Shaping an antibody against a YtkA-like domain

An arginine sits on a short helix of our target, a YtkA-like domain-containing protein, and the starting antibody Fv surrounds it with acidic and aromatic side chains. Every structure and binding effect we will discuss comes from computation, and none has been measured.

The target sequence: MDFTFIFTLSLALIGCSQNYQAQPSELSIAHINENYSQDIMITDGRVVERSFEVKTNFPSDMGVEVKPININDISAYNKLRVEGVPKYKGVYDISISMGFYGAGDDEFSKAYKFVVD

The starting Fv: VH: EVQLQESGPSLVKPSQTLSLTCSVTGDSITDFEWSWIRKFPGNKLEYMGYIVGERIIYYHPSLKSRISITRDTSKNQYYLQLNSVTTEDTATYYCARGLGFYWGQGTSVTVSS VL: DIVLTQSPATLSVTPGDSVSLSCRASQSVSEFLHWYQQKSHESPRLLIKYADELQSGIPSRFSGSGSGTDFTLSINSVETEDFGMYFCQQGRQNPRTFGGGTKLEIK

Modelled complex:
């Protein structure tokens, strides 16, 4: 038996992972000083609330935030809203990251481009 | 099954720039937080900074004047650049995803004249 | 910066002993405290996340507890493969910080 076969067998033992998704894949374009609302749905697993993070490069007074649509929902962090009145034009990033209940301790992250015309 | 692998010089002279590459396989670097962590002699760990997306960057305040973290999504790589190194920058450098839930194998860097 | 103080610095034990490792934060990190093991010539490995959540693939003899400022990693019946360094880390705020470590060694 060749050592090559042993190496190949070891690689085949890597486990499967879940395919979590965030929809939509892109955010709609916002307009300066106009109301903006965009829902984001996280599918294929229930989000662990304490693991949820949002990062942006917004100015501190941008006027836009990402939060659960209903904080009292058992799946609150699966149903998010990007909402507010953006104060500055430009291209920004919104990154969300989270873990999920159940086996596999997988993490998920989605980086969105947020365009304000 | 994300895998991270550091590469770069093992010896750098004082006042030079340390440049390291992290090659990522098993996942795309377009998402997630990609970080650099170093371990000094004596087992002290320091979280140096991260990059998320194209424009979200964090640097440890003590390094902010001389650190740069960048990425190249076409190569699925991200980079550490540390300017003006001194012997105090001698450490094992790790790339990691997020807080360190996945780690590279580490690369030992000595700063000496 | 949030300082994490680990104690003891070194813990010498015989396989089969049960042990507790302490991590104390200079201010509350809520539950955002994580534990890592690092054996010689290896990278750190996540054991416990969010104070008490055992990472997949980590033996059940490891457990975590605590919230706020006082945290404990427990190993029930230490095995020979458990010897090495143990670090805590807070993820509550930047700069994210690590404790100074506890070395678990054979008596």
């Amino acid at each position: 038996m060749d050592f090559t076969f042993i190496f190949t067998l070891s690689l085949a033992l890597i486990g499967c992972s879940q395919n979590y998704q965030a929809q939509p894949s892109e955010l709609s374009i916002a307009h300066i000083n106009e109301n903006y609302s965009q829902d984001i749905m996280i599918t294929d697993g229930r989000v662990v609330e304490r693991s949820f993070e949002v990062k942006t490069n917004f100015p501190s007074d941008m006027g836009v935030e990402v939060k659960p649509i209903n904080i009292n929902d058992i799946s609150a962090y699966n149903k998010l809203r990007v909402e507010g009145v953006p104060k500055y034009k430009g291209v920004y990033d919104i990154s969300i990251s989270m873990g999920f209940y159940g086996a596999g301790d997988d993490e998920f992250s989605k980086a969105y481009k947020f365009v304000v015309d | 099954e994300v895998q991270l692998q550091e590469s770069g010089p093992s010896l750098v002279k004082p006042s030079q720039t340390l440049s390291l590459t992290c090659s990522v396989t098993g996942d795309s670097i377009t998402d997630f937080e990609w970080s650099w962590i170093r371990k000094f002699p004596g087992n002290k760990l320091e979280y140096m900074g991260y990059i998320v997306g194209e424009r979200i960057i964090y640097y440890h305040p003590s390094l902010k004047s001389r650190i740069s973290i960048t990425r190249d999504t076409s190569k699925n790589q991200y980079y550490l650049q540390l300017n003006s190194v001194t012997t105090e920058d001698t450490a094992t450098y790790y790339c990691a995803r997020g807080l360190g839930f996945y780690w590279g194998q580490g690369t030992s860097v000595t700063v000496s004249s | 910066d949030i300082v994490l103080t680990q104690s003891p610095a070194t813990l010498s034990v015989t396989p089969g002993d049960s042990v507790s490792l302490s991590c104390r934060a200079s201010q509350s990190v809520s539950e955002f405290l994580h534990w890592y093991q690092q054996k010689s010539h290896e990278s750190p490995r996540l054991l416990i996340k969010y104070a008490d959540e055992l990472q997949s693939g980590i033996p059940s003899r490891f457990s975590g507890s605590g919230s706020g400022t006082d945290f404990t990693l427990s190993i029930n019946s230490v095995e020979t493969e458990d010897f090495g360094m143990y670090f805590c880390q807070q993820g509550r705020q930047n700069p994210r910080t690590f404790g100074g470590g506890t070395k678990l060694e054979i008596k």

HC and LC denote the antibody's heavy and light chains, each numbered sequentially rather than by an antibody scheme. The light chain faces that arginine, target Arg50, and the loop holding target Asp105, while the heavy chain lies across the neighbouring strands. Each trial modifies the best design so far, which we call the baseline.

We begin with HC G100M/LC Q55H. HC Gly100, in CDR-H3, has no lasting contact, and LC Gln55, in CDR-L2, rests against target Asp105. The modelled interface improves, and this becomes the baseline. The histidine keeps the packing and adds a hydrogen bond to Asp105, while the methionine stays out of contact. That bond is a plausible cause, though the changes are not separated.

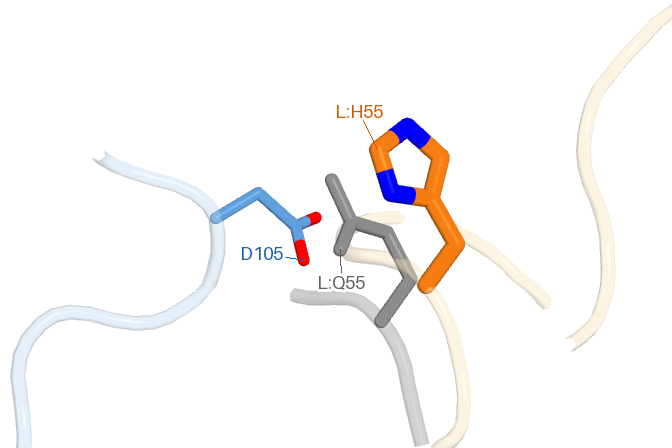
LC Q55H beside target Asp105, with the old side chain gray, the new one orange and target residues blue. These views use one predicted model apiece and draw its polar contacts as dashes; a bond that most other predictions lack is treated as absent in the text.

Next comes HC R55L. This CDR-H2 arginine packs against target Val91 and Asp93, and holds Asp93 through a salt bridge and a backbone hydrogen bond. Predicted affinity falls. Leucine keeps the backbone bond and touches target Asn57 and Asp93, but the salt bridge is gone. A hydrocarbon side chain is probably a poor neighbour for the carboxylate.

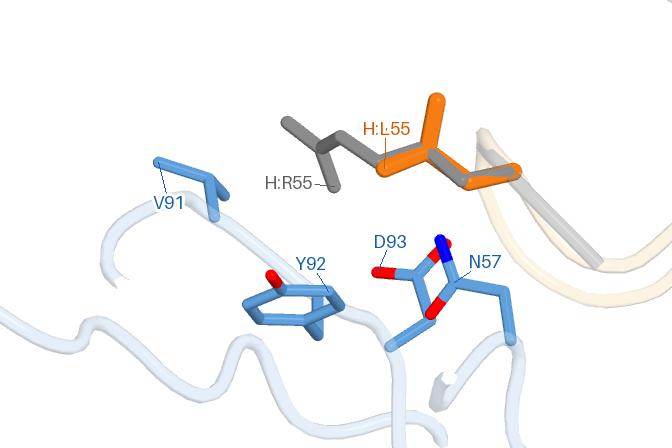
HC R55L with target Asn57, Val91, Tyr92 and Asp93.

Now consider LC Y50W/R96Y. LC Tyr50 lies against target Arg50 and Ser51, and LC Arg96 sits near the like charge of target Lys55. The result is a large predicted loss, with no reliable placement of the antibody. Tryptophan may be too bulky against the helix, but we cannot assign blame from this pair.

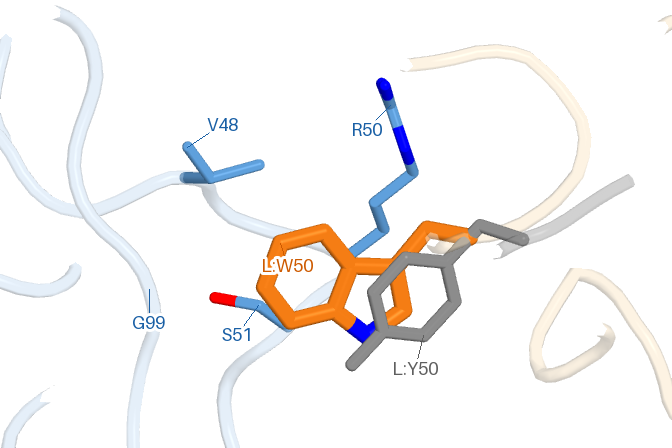
LC Y50W with target Val48, Arg50, Ser51 and Gly99.

HC R55N revisits the arginine that pairs with target Asp93. Predicted binding is about level, and the baseline stays. Asparagine retains only the backbone bond, while neighbouring HC Glu54 gains a salt bridge to target Lys113. That may compensate, suggesting that the arginine's own salt bridge is replaceable.

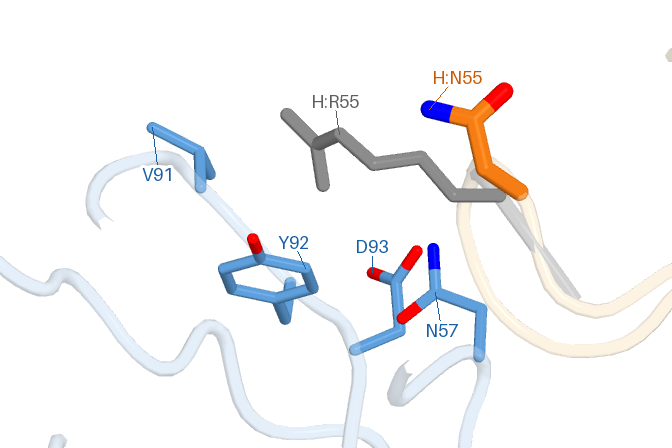
HC R55N with target Asn57, Val91, Tyr92 and Asp93.

LC E31D shortens a CDR-L1 glutamate that both leans on target Arg50 and pairs with its charge. This is predicted to weaken binding. Aspartate keeps the salt bridge but loses the packing, so length seems to matter alongside charge.

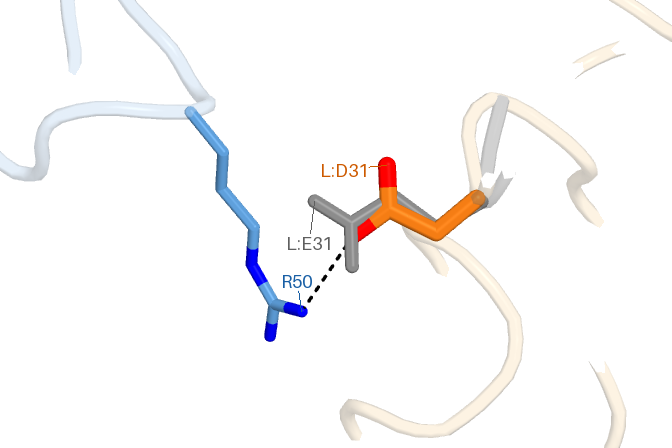
LC E31D beside target Arg50.

HC R55G/LC H55E replaces the arginine at target Asp93 and the histidine bonded to target Asp105. The modelled interface deteriorates sharply, and no dependable pose emerges. Glutamate would likely repel Asp105, and glycine could loosen CDR-H2; either might contribute.

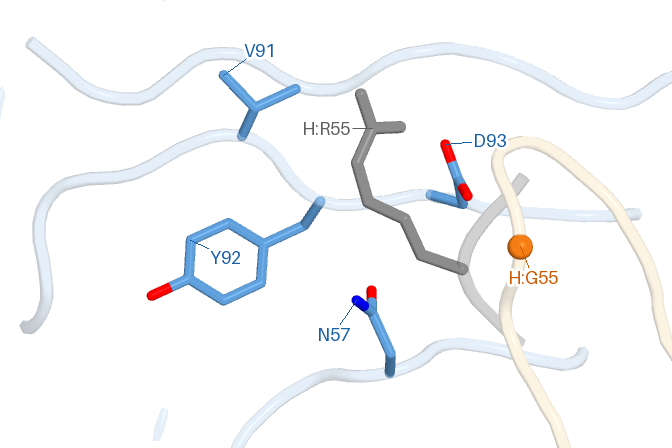
HC R55G, overlaid on the earlier design's pose, with target Asn57, Val91, Tyr92 and Asp93.

Take HC F32Y/LC E31R. HC Phe32, in CDR-H1, covers target Glu107, Phe108 and Ser109, with a backbone bond to Ser109, while LC Glu31 pairs with target Arg50. By the model, this variant is far less likely to bind, and its position is unresolved. Arginine facing arginine is a natural suspect, although the tyrosine's hydroxyl may also fit badly.

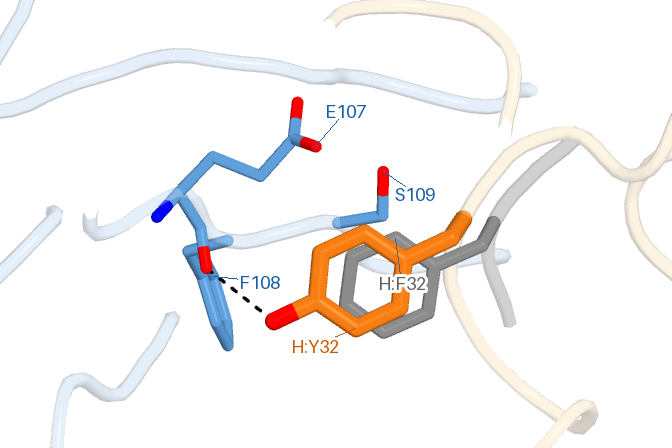
HC F32Y with target Glu107, Phe108 and Ser109.

In HC D31Q/I56P, the aspartate being replaced touches target Ser109 and Lys110 and bonds to the backbone of Ala111. The isoleucine packs against target Lys55, Thr56 and Asp93. Predicted affinity falls steeply, leaving no trustworthy pose. Proline could distort CDR-H2, on top of any cost from removing the aspartate.

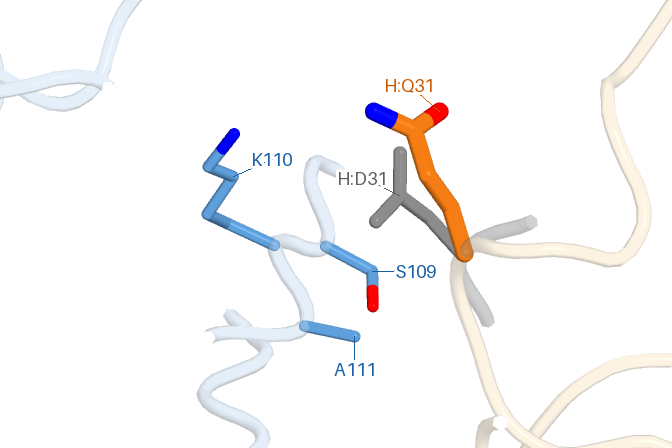
HC D31Q, overlaid on the earlier design's pose, with target Ser109, Lys110 and Ala111.

HC F32N/I56P combines that proline with removal of the ring over target Glu107 to Ser109. We get another large predicted loss without a settled pose. Giving up both hydrophobic side chains probably costs too much packing, though their shares are unknown.

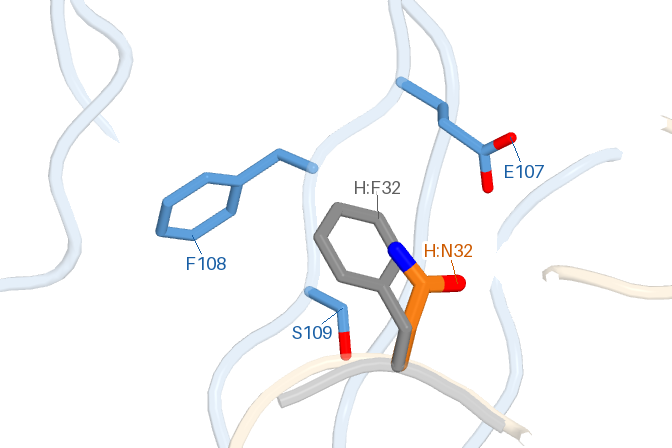
HC F32N, overlaid on the earlier design's pose, with target Glu107, Phe108 and Ser109.

LC F32D offers an acid in place of a ring that only grazes target Arg50 in this baseline. The modelled interface deteriorates. The aspartate finds no lasting partner, so the charge apparently earns nothing, and the ring may have supported nearby loops.

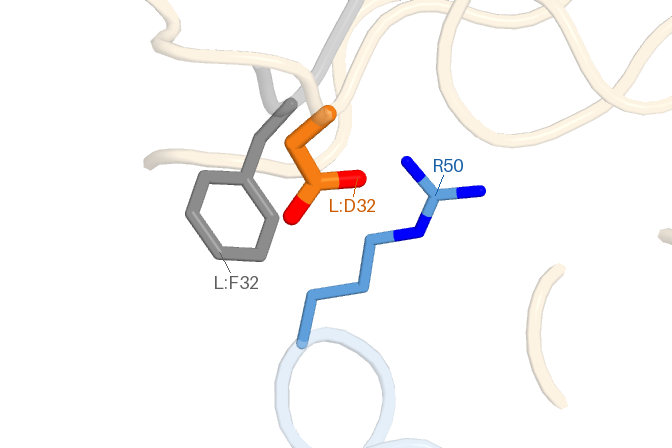
LC F32D near target Arg50.

With LC E53W, we exchange a CDR-L2 glutamate, salt-bridged to target Arg50, for a large aromatic. Predicted affinity rises, and we have a new baseline. Tryptophan packs against target Val48, and LC Tyr50 gains a backbone hydrogen bond to Arg50. With other acids still serving the arginine, hydrophobic contact seems worth more here than the lost charge pair.

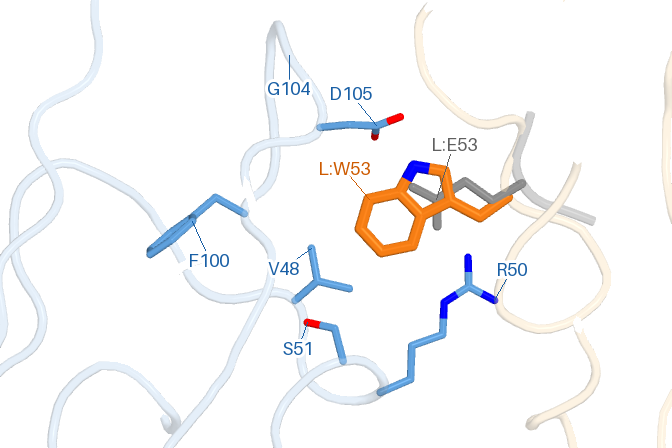
LC E53W with target Val48, Arg50, Ser51, Phe100, Gly104 and Asp105.

HC Y50E/E54Y alters a tyrosine lying against target Lys55 and a glutamate whose backbone bonds to target Asp93. The pair is predicted to weaken binding greatly. The new glutamate does form a salt bridge with Lys55, and the new tyrosine meets target Asp93, Ala111 and Lys113. But the pose shifts and HC Asp31 loses its hold on the strand, which may outweigh those additions.

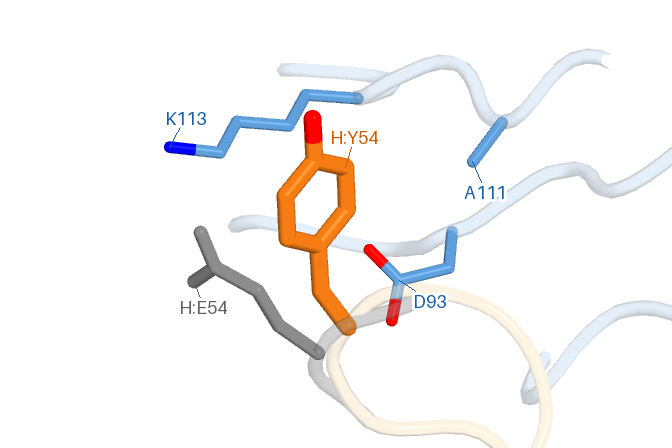
HC E54Y with target Asp93, Ala111 and Lys113.

Now we try HC D31Q alone, replacing the aspartate that contacts target Ser109, Lys110 and Ala111. It brings a predicted loss. Glutamine merely brushes those residues and lacks the bond to Ala111. HC Arg97 gains a salt bridge to target Glu107, and LC Ser56 a hydrogen bond to Asp105, but these apparently do not compensate.

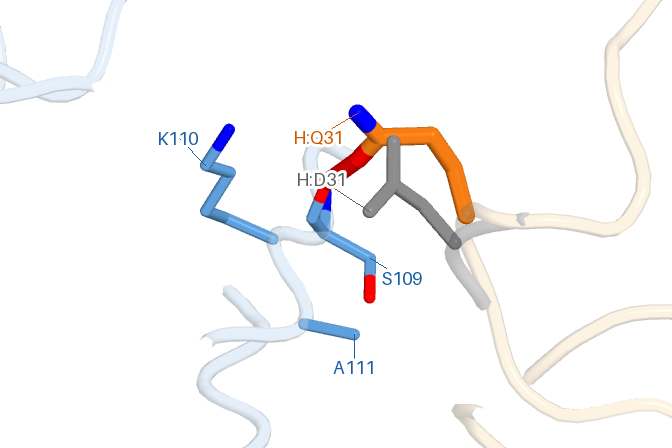
HC D31Q with target Ser109, Lys110 and Ala111.

HC D31Q/G53T repeats that change and adds a side chain at a CDR-H2 glycine that scarcely reaches target Asp93 and Ala111. The modelled interface improves, and both changes enter the baseline. Threonine packs against Asp93 and hydrogen-bonds to it, replacing the backbone bonds from HC Glu54 and Arg55, while the glutamine now bonds to the backbone of target Ser109. Since D31Q alone is unfavourable, threonine appears to make the difference, perhaps by reseating both loops.

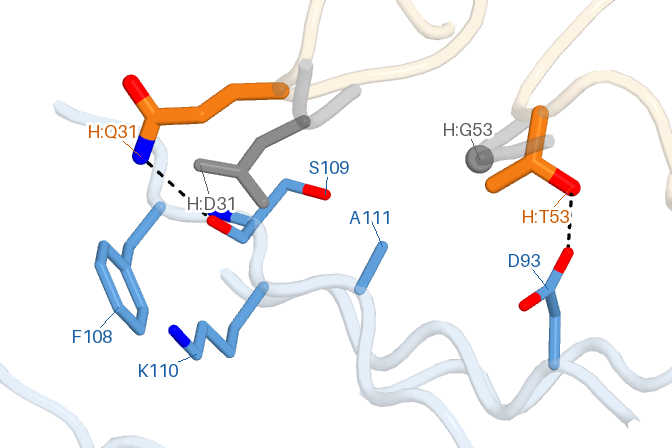
HC D31Q/G53T with target Asp93, Phe108, Ser109, Lys110 and Ala111.

We turn to HC R55D/LC S56K. The arginine now touches target Asn57 and pairs with Asp93, close to Lys113; the serine packs against target Gly104 and Asp105, with a backbone bond to the latter. A large predicted loss follows. The new aspartate faces the like charge of Asp93. The lysine bonds to the backbone of Gly104, but LC Lys49 and His55 lose their bonds to Asp105. Both disturbances probably count.

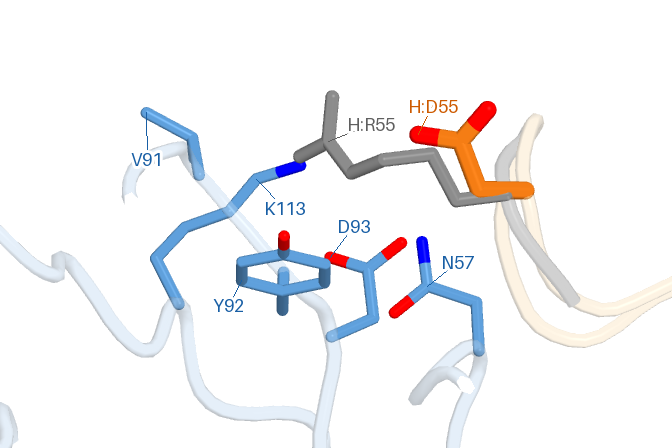
HC R55D with target Asn57, Val91, Tyr92, Asp93 and Lys113.

HC F32V/LC Y50R replaces the rings lying on target Glu107 to Ser109 and on the Arg50 helix. Binding becomes much less likely, by the model. Valine keeps the backbone bond to Ser109 but packs only against Glu107. The new arginine hydrogen-bonds to Arg50 through the backbone, yet loses Ser51. Reduced packing at both sites is a reasonable explanation.

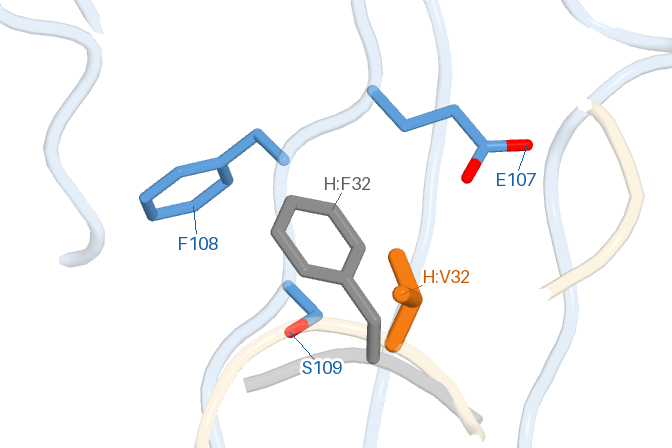
HC F32V with target Glu107, Phe108 and Ser109.

LC F32L/R96Y changes the ring skimming target Arg50 and the CDR-L3 arginine near target Lys55. Predicted affinity is essentially unchanged, so we keep the baseline. Leucine also just skims Arg50, while tyrosine hydrogen-bonds to target Glu53 and Lys55. The contacts do not clearly explain why this brings no gain. Still, tolerance of R96Y here points toward Y50W as the trouble in the earlier pair.

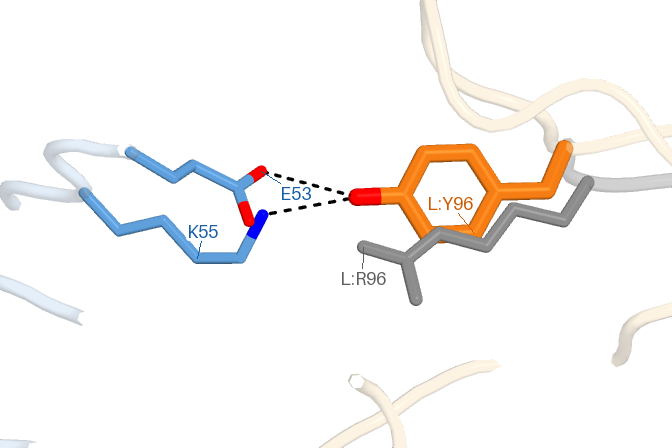
LC R96Y with target Glu53 and Lys55.

HC R55H/LC H55R swaps the residue types engaging target Asp93 and Asp105. The modelled interface deteriorates. Histidine offers Asp93 a hydrogen bond in place of a salt bridge, while arginine hardly reaches Asp105 and LC Lys49 loses its pairing there. Positive charge alone seems insufficient without the appropriate shape.

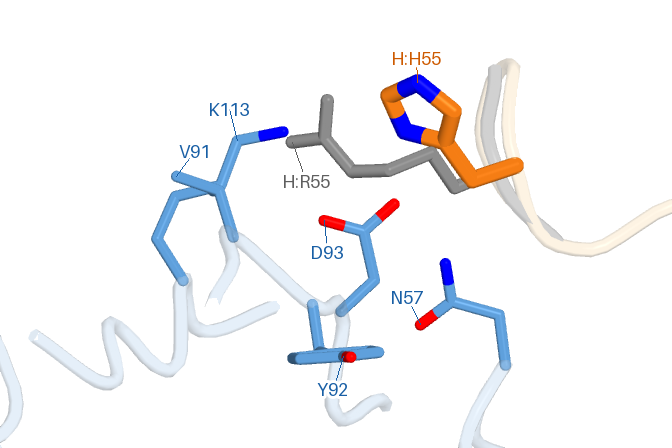
HC R55H with target Asn57, Val91, Tyr92, Asp93 and Lys113.

The best design overall carries HC D31Q/G53T/G100M and LC E53W/Q55H. It has a confidently modelled interface and a large predicted gain over the start.

Its sequence: VH: EVQLQESGPSLVKPSQTLSLTCSVTGDSITQFEWSWIRKFPGNKLEYMGYIVTERIIYYHPSLKSRISITRDTSKNQYYLQLNSVTTEDTATYYCARGLMFYWGQGTSVTVSS VL: DIVLTQSPATLSVTPGDSVSLSCRASQSVSEFLHWYQQKSHESPRLLIKYADWLHSGIPSRFSGSGSGTDFTLSINSVETEDFGMYFCQQGRQNPRTFGGGTKLEIK

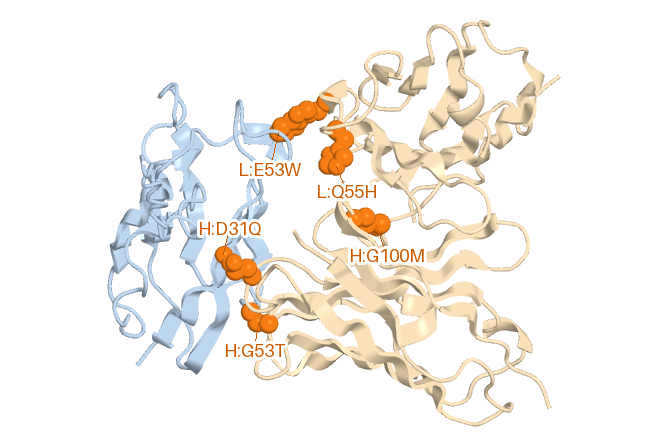
The final complex, with the target pale blue, the antibody pale orange and side chains that differ from the start as orange spheres.

So what does this target want? Around its Arg50 helix, the predictions favor glutamate at LC position 31, with LC Asp52 and Tyr50 retained, and tryptophan at LC 53 reaching target Val48. At target Asp105, they favor the arrangement of LC Lys49, His55 and Ser56. At target Asp93, they favor threonine at HC 53, with arginine at HC 55, where asparagine also serves in an earlier baseline. HC Phe32, Tyr50 and Ile56 supply packing across the strands, and HC Glu33 and Arg97 pair with target Lys55 and Glu107. Glutamine at HC 31 is supported only alongside the threonine.

The predictions argue against leucine at HC 55 and aspartate at LC 31 or 32. On evidence from combined changes only, they also discourage acids facing the target's aspartates, added positive charge beside Arg50, proline at HC 56 and replacing the well-packed aromatic rings. A new salt bridge or hydrogen bond appears worthwhile only when the surrounding fit survives.